Fitting a nanobody to a helical surface of a Thermofilum DUF2250 protein

How does a binder cover a surface that is both oily and charged? This site on the DUF2250 domain-containing protein from Thermofilum is mostly helical, with aromatic and aliphatic side chains lying beside acidic and basic ones. Burying the nonpolar groups is generally favorable, but any charge buried with them gives up water and needs a partner. All structures and outcomes here are computed, and none has been tested by experiment.

Target sequence: MEELEKILKRNDAESTLILDVLRALTVFGGSLWLSELGDAISRVRLGETGYVFDEKAVLKALKKLSSLGVVSLEEKVRASDKASGEKDFLIRLVSEEARRLLLGDPVINNYYSSIAKQGF

Starting nanobody: QVQLQESGGGLVQPGGSLRLSCTASESIKSIIIIGWYRQISGKERELVARIYSLPGGTDYSDSVKGRFTITRDNTKNTVYLQMNSLKRGDTAVYYCNAIIVESLRAEAIWGQGTQVTVSS

Here is the predicted structure of the unmutated complex.
């Protein structure tokens, strides 16, 4: 947990991606398929990510988060147009302490505010 | 479709208390945030308090900290706002708001509002 906090203070490309992964997991119910992660991050940031979504960098970030006990990664079959489904990775946020670090996050709060305004 | 039903507004003297209730018409399992906004006459709608599905996850505006308490009862699909030490500046229409998330889509649901008037 202290290691995650140190990573998030670095403000470099890797730490920004890690934070955005955690933001997306927090907003969208604590789990995401790897195939939806880029779209999820884009939605939370209202389309303004400021970086190119790179699968290699994402997998590195996810493996780091998994080694810290923050997420789990499981290869599973999800429903699709194919009768047997499609293989994908399910990412689950498993650390409640990490969830608490995201309470009050300004990017998440801005996202929620934008959604609230759509109702009025 | 989810609907929010508010109750508990009214007229109260300065220093008094009121408790607002907001009940969802359906299961709130997909509701990640529920809370209260208020609209003071002549001003934009502003956040008062909100509660996350994560236990202990609450957020209050600075103007109500220490005076208002938000709680959630998932078995009744209801959120309460206990308002103590009310001031004339708390006079507003109070709106219940929920954000529901399904498959990377977020939607805001609003109640009709309940008037709180603090007057001697």
């Amino acid at each position: 947990m202290e290691e995650l906090e140190k990573i998030l203070k670095r403000n470099d490309a890797e730490s920004t991606l890690i934070l955005d992964v955690l933001r997306a997991l927090t907003v969208f119910g604590g789990s995401l398929w790897l195939s939806e992660l880029g779209d999820a991050i884009s939605r939370v940031r209202l389309g303004e990510t400021g970086y190119v979504f790179d699968e290699k960098a994402v997998l590195k970030a996810l493996k780091k988060l998994s080694s810290l006990g923050v997420v789990s990664l499981e290869e599973k079959v999800r429903a699709s147009d194919k009768a047997s489904g499609e293989k994908d990775f399910l990412i689950r946020l498993v650390s409640e302490e990490a969830r608490r670090l995201l309470l009050g996050d300004p990017v998440i709060n801005n996202y929620y505010s934008s959604i609230a305004k759509q109702g009025f | 479709q989810v609907q929010l039903q508010e109750s508990g507004g009214g007229l109260v003297q300065p220093g008094g208390s009121l408790r607002l209730s907001c009940t969802a018409s359906e299961s709130i399992k997909s509701i990640i945030i529920i809370g209260w906004y208020r609209q003071i006459s002549g001003k934009e709608r502003e956040l008062v308090a909100r509660i996350y599905s994560l236990p202990g996850g609450t957020d209050y505006s600075d103007s109500v900290k220490g005076r208002f308490t938000i709680t959630r009862d998932n078995t009744k699909n209801t959120v309460y706002l206990q308002m103590n030490s009310l001031k004339r500046g708390d006079t507003a229409v109070y709106y219940c708001n929920a954000i529901i998330v399904e498959s990377l889509r977020a939607e805001a649901i609003w109640g009709q509002g309940t008037q709180v008037t603090v007057s001697s």

Residues are numbered sequentially along each chain, not by an antibody scheme. At the outset, the binder's CDR1 meets target V27 and Y112, and its CDR2 meets R99, R100, L103 and Y112. CDR3 stretches from target F28 and R43 to I115, while the framework covers A116, G119 and F120. Every mutation is in the binder, and each mutant is compared with the parent sequence, meaning the best design so far.

How should the mutant with L54→Y and G57→K rank against the parent sequence in predicted binding? Below it. In CDR2, L54 rests against target R99 and R100. The tyrosine keeps R99 and adds a hydrogen bond to E96, but loses R100. Binder K57 and P55 now lean on target L103, while binder Y52 lets go of it. The larger side chains seem to rearrange the loop's contacts unfavorably, though neither can be blamed alone.

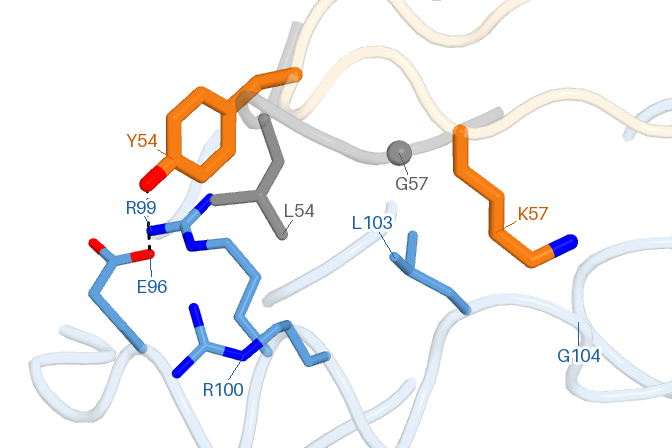
L54→Y and G57→K near target E96, R99, R100 and L103, with old side chains gray, new ones orange and target residues blue. Each close-up shows one of several predicted models, with close polar atoms joined by dashes; some don't hold up in repeat predictions, and the text doesn't count them.

What happens to predicted affinity with R50→L, L104→F and A108→S? It falls sharply, and no reliable binding arrangement emerges. In the parent, R50 of CDR2 grazes target N109 and Y112. In CDR3, L104 nestles among target F28, E36, D39, A40 and R43, and A108 lies against I115. A rigid ring at 104 or a hydroxyl beside I115 might fit poorly, but there are no trustworthy new contacts to check.

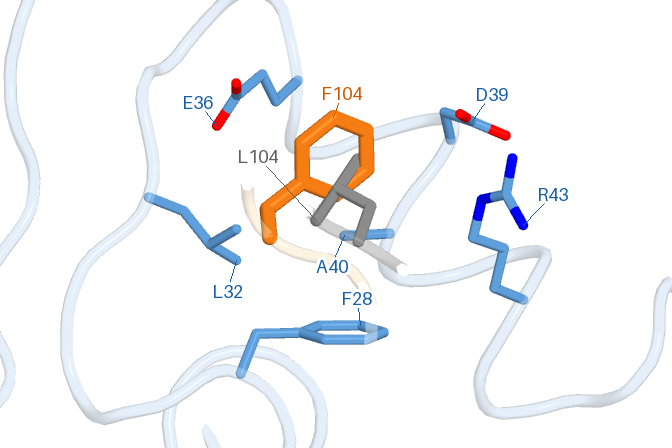
L104→F among target F28, E36, D39, A40 and R43.

Would A106→P be a step backward for this binder? Yes, a long one: predicted binding is far worse, and the mutant cannot be placed with confidence. A106 in CDR3 sits against target Y111 and I115. Proline is also nonpolar, but it restricts the backbone and removes an amide hydrogen, so it probably disturbs the shape of the loop.

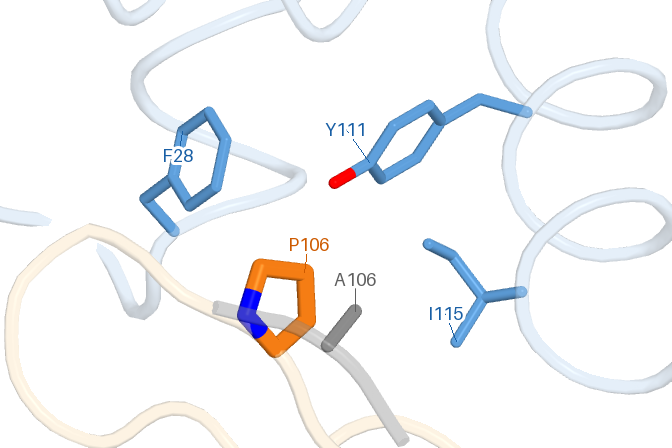
A106→P beside target F28, Y111 and I115.

Is the L104→Y mutant predicted to bind the target worse? Yes, worse. Tyrosine reaches the same target residues as leucine, namely F28, E36, D39, A40 and R43, but the backbone hydrogen bond to R43 disappears. Accommodating the ring may pull the CDR3 backbone out of position.

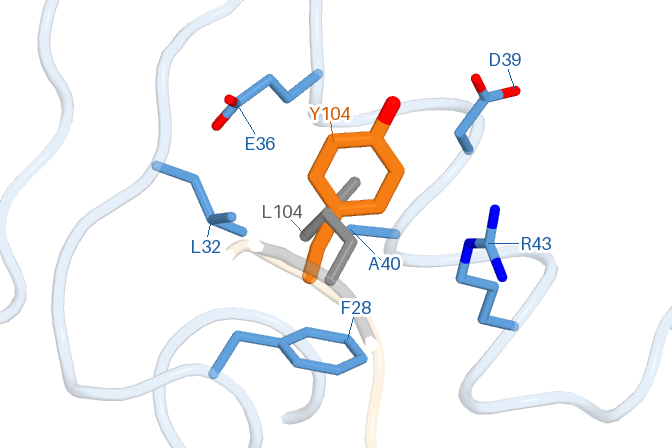
L104→Y with target F28, E36, D39, A40 and R43.

Is a mutant carrying V101→Y and L104→K expected to keep, gain or lose binding? It is likely to lose a great deal, and no dependable complex is found. Both original CDR3 side chains touch target F28. One becomes much bulkier and the other charged, so either could spoil the nonpolar fit around that ring.

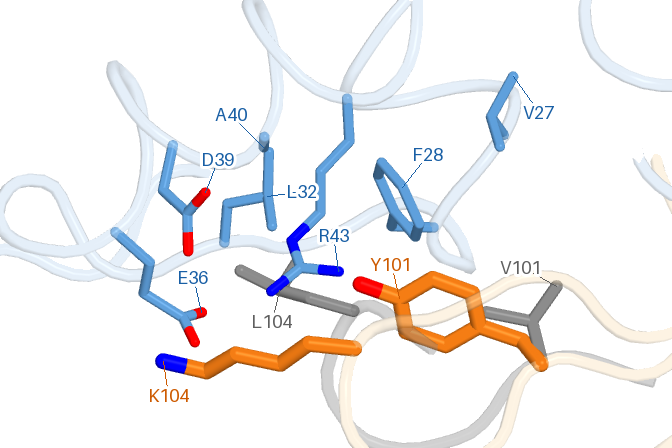
V101→Y and L104→K, laid onto the parent's pose, near target V27, F28, E36 and R43.

Where should L104→K on its own rank in predicted binding? Far below the parent sequence. The acidic target residues E36 and D39 might seem to invite a lysine, yet no salt bridge appears. K104 keeps the backbone hydrogen bond to R43 and lies against target L32 and E36, abandoning leucine's side-chain contacts with F28, D39, A40 and R43. The hydrogen bond is apparently not enough without nonpolar filling.

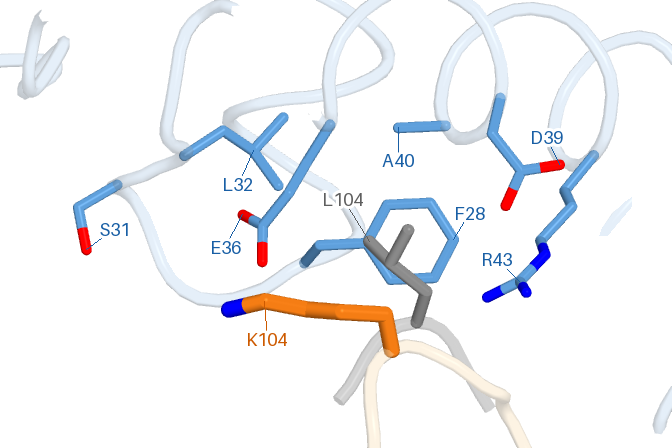
L104→K near target F28, L32, E36, D39 and R43.

How does predicted affinity respond to I32→L and L54→V? It holds about steady. In CDR1, leucine keeps isoleucine's contact with target V27 but loses Y112. In CDR2, valine trades target R99 and R100 for L103. These conservative swaps may each be tolerated, or a gain may offset a loss. The parent sequence stays as it is.

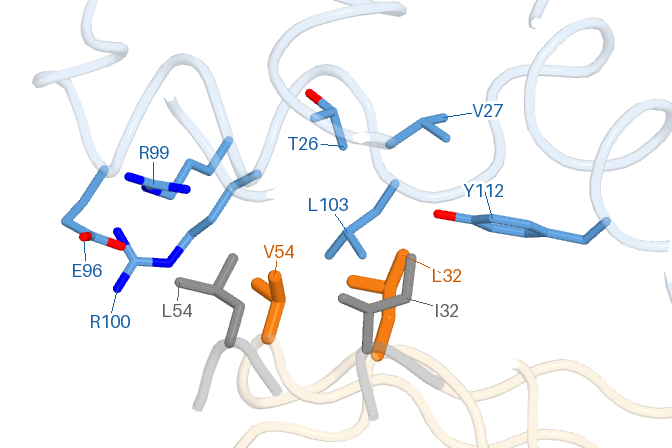
I32→L and L54→V with target V27, R99, R100, L103 and Y112.

Would R50→S with L104→R set the binder back? Yes, predicted binding worsens greatly, leaving no credible placement on the target. Serine shortens a CDR2 side chain that only brushes target N109 and Y112. Arginine brings a positive charge to the leucine's place beside target F28 and R43. That echoes the lysine result, although the mutation at 50 may contribute too.

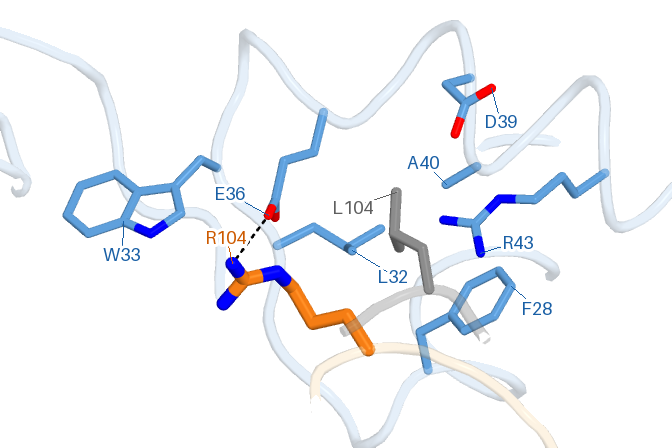
L104→R near target F28, E36, D39 and R43.

Is the mutant with I33→V and R105→N predicted to bind worse? No, better. The smaller valine in CDR1 preserves the contact with target Y112. In CDR3, R105 has no steady partner, whereas asparagine forms a hydrogen bond to target R43 and removes a positive charge from its vicinity. That is a plausible source of the gain, but the mutations are not tested separately. Both enter the parent sequence.

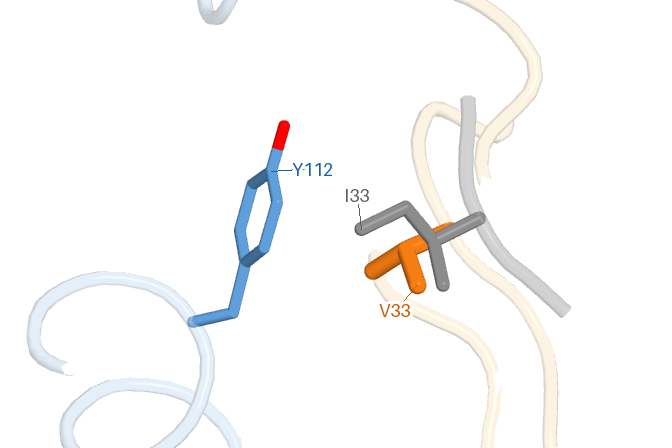
I33→V beside target Y112.

Should we expect L54→A, G56→D and S103→G together to keep, gain or lose binding? They are likely to gain it. In CDR2, alanine only skims target R99, which leucine presses against, and D56 picks up a faint contact with target L103. In CDR3, glycine drops serine's light touch on target E36 and still brushes F28. These contacts do not explain the gain, though the loops may settle more easily. All three mutations are carried forward.

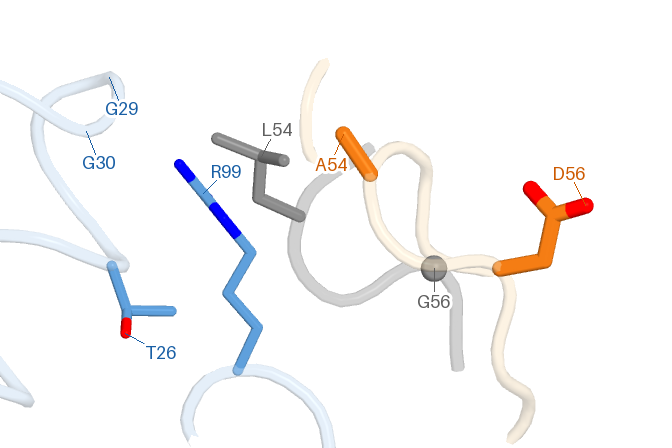
L54→A and G56→D near target T26, G29, G30 and R99.

How should the mutant with Y52→W, N97→L and I99→V be ranked in predicted binding? Far below the parent sequence. Tryptophan in CDR2 keeps target Y112 but loses tyrosine's contact with L103 and its hydrogen bond to N109. In CDR3, valine keeps Y112 but no longer reaches I115, and both position 97 and binder A108 lose touch with target A116. Coverage of this helix thins, with no single mutation clearly responsible.

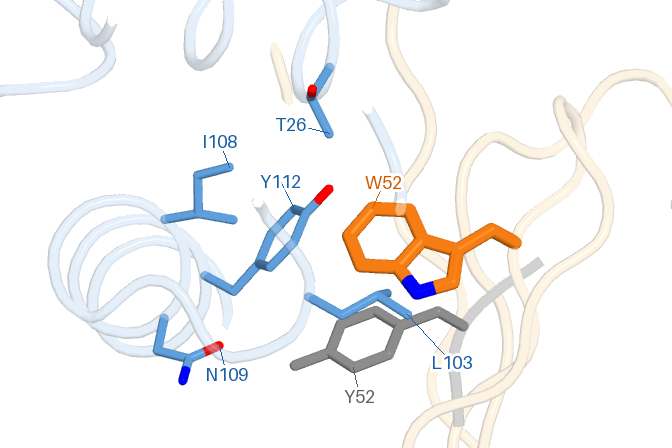
Y52→W near target L103, I108, N109 and Y112.

What change in predicted affinity follows from N97→K? A steep fall. N97, at the base of CDR3, only grazes target A116. Lysine reaches F120 and forms a hydrogen bond to the backbone of G119, and the whole binder shifts. Binder V33, Y37 and L47 gain contacts with target F120, while R45 loses its own. Binder V33 also leaves target Y112, and R50 loses the hydrogen bond it now makes to S113 in the parent. The new contacts seem to come at the price of a better overall seating.

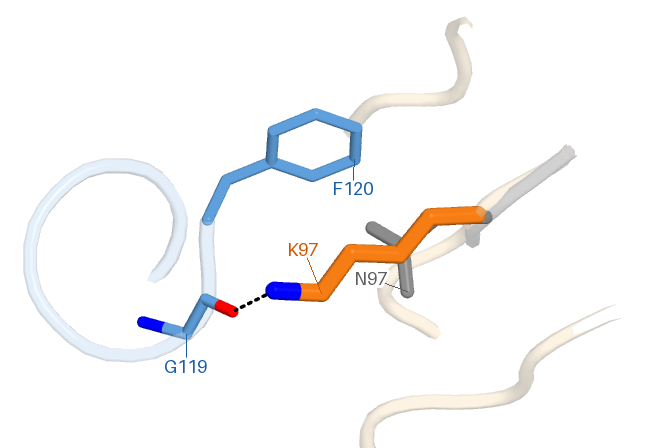
N97→K by target G119 and F120, with the old binder laid onto the new pose.

Would V101→L with A108→L be a step backward? Yes, predicted binding is far worse. In CDR3, L101 still meets target F28 and L108 still meets I115 and A116, but binder A106 loses target Y111. The contacts change too little to explain the size of the drop. Possibly the added bulk props the loop away from the helix.

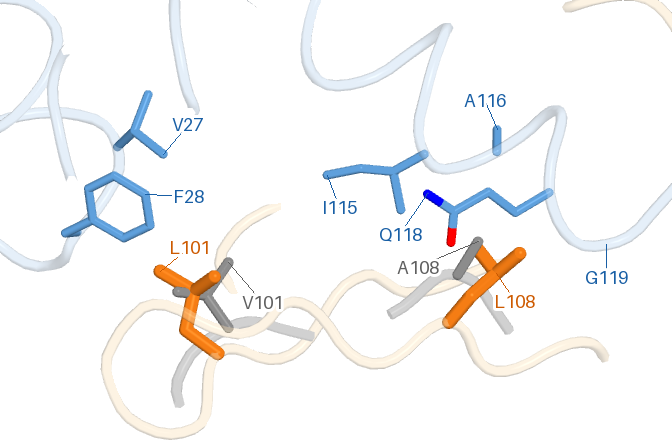
V101→L and A108→L with target F28, I115 and A116.

Is the mutant with I32→V and A106→F predicted to bind less well? Yes, much less well. Phenylalanine in CDR3 keeps alanine's contacts with target Y111 and I115 and adds V27, F28 and Y112. However, binder V101 loses F28, and the shortened CDR1 residue hardly reaches Y112. The ring may be displacing its neighbors, although the valine could share the blame.

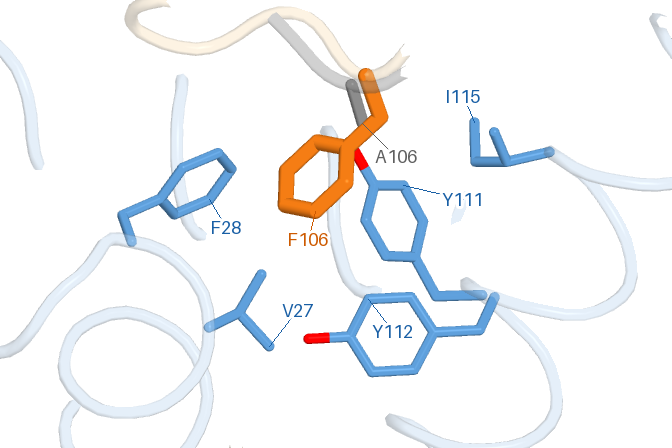
A106→F among target V27, F28, Y111, Y112 and I115.

Are V33→I, G57→N and N105→Q expected to keep, gain or lose binding? They are likely to lose it. Isoleucine in CDR1 touches target Y112 just as valine does. N57 in CDR2 settles against target L103, and binder Y52 loses that contact, as it does in the mutant containing K57. Glutamine in CDR3, one carbon longer than asparagine, gives up the hydrogen bond to target R43. Either loss could account for the decline.

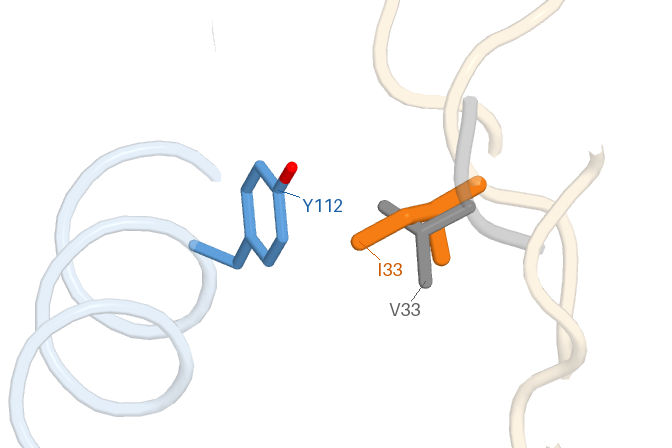
V33→I next to target Y112.

Where does the mutant with R50→N, Y52→M and P55→E, all in CDR2, rank in predicted binding? About level with the parent sequence, which is retained. N50 loses the hydrogen bond to target S113. M52 keeps Y112 but gives up L103 and the hydrogen bond to N109. E55 keeps R100 and L103, loses R99 and forms a salt bridge with R100, though it also approaches the like charge of target E96. Binder A108 slips off target A116. Gains and losses may roughly cancel.

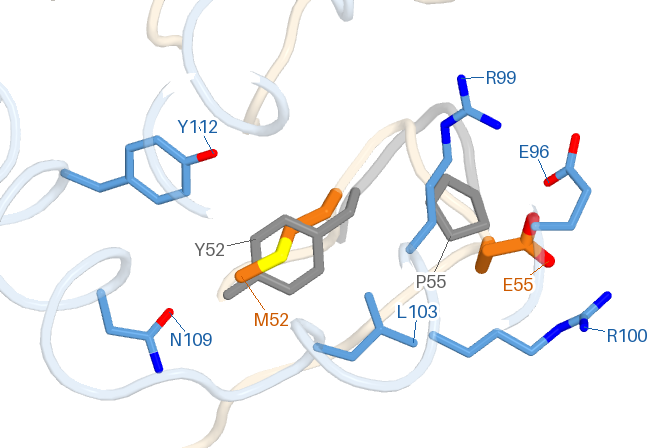
Y52→M and P55→E near target E96, R100, L103, N109 and Y112.

What does Y52→I do to predicted affinity? It raises it. Isoleucine keeps target Y112 while giving up L103 and the hydrogen bond to N109. Elsewhere, binder A54 gains a backbone hydrogen bond to Y112, and both A54 and P55 reach target T26. Binder P55 loses target R99, and binder A106 loses Y111. The compact, branched side chain appears to let CDR2 settle into a better position, and the mutation is kept.

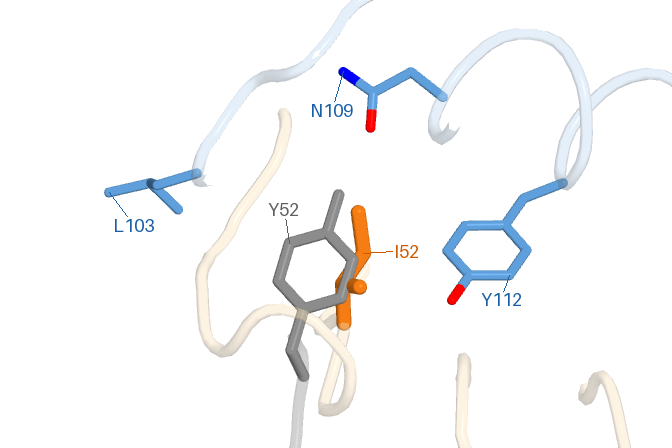
Y52→I with target L103, N109 and Y112.

This mutant is the best design overall, with a confidently modelled interface and far better predicted binding than the start. It carries I33→V, Y52→I, L54→A, G56→D, S103→G and R105→N.

Final nanobody: QVQLQESGGGLVQPGGSLRLSCTASESIKSIIVIGWYRQISGKERELVARIISAPDGTDYSDSVKGRFTITRDNTKNTVYLQMNSLKRGDTAVYYCNAIIVEGLNAEAIWGQGTQVTVSS

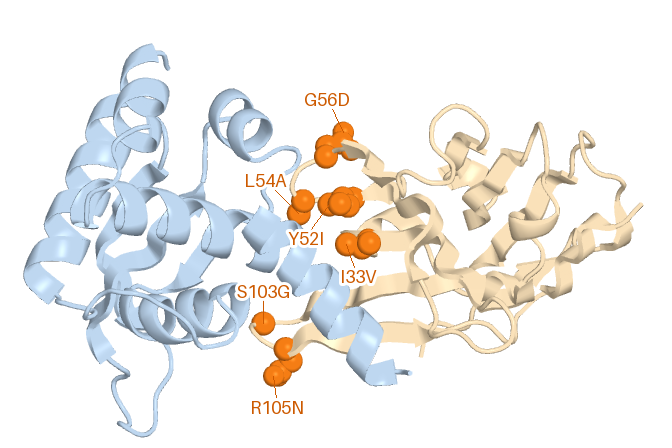
The whole final complex, with the target pale blue, the binder pale orange and side chains that differ from the start as orange spheres.

The predictions favor modest nonpolar side chains around this target's aromatic residues. Binder I32, V33, I52 and I99 surround target Y112, while V101 and L104 meet F28. Leucine is preferred at 104, where it combines a nonpolar fit with a backbone hydrogen bond to target R43. Alanines at 106 and 108 suit the surface at target I115, and framework Y37, R45 and W110 cover the region from A116 to F120.

In CDR2, the favored design places small A54 and P55 against target T26, with P55 also reaching L102, L103 and I108. Binder R50 makes hydrogen bonds to target S113 and the backbone of N109, although one mutant without it holds level. Asparagine is the favored residue at 105, with the caveat that it is never tested alone and its bond to R43 is not among the final contacts.

The clearest things to avoid, judging by the predictions for single mutations, are lysine or tyrosine at 104, proline at 106 and lysine at 97. Combined mutations also caution against extra bulk at 101, 106 and 108. Here a new contact seems worthwhile only if the surrounding loops can stay well seated.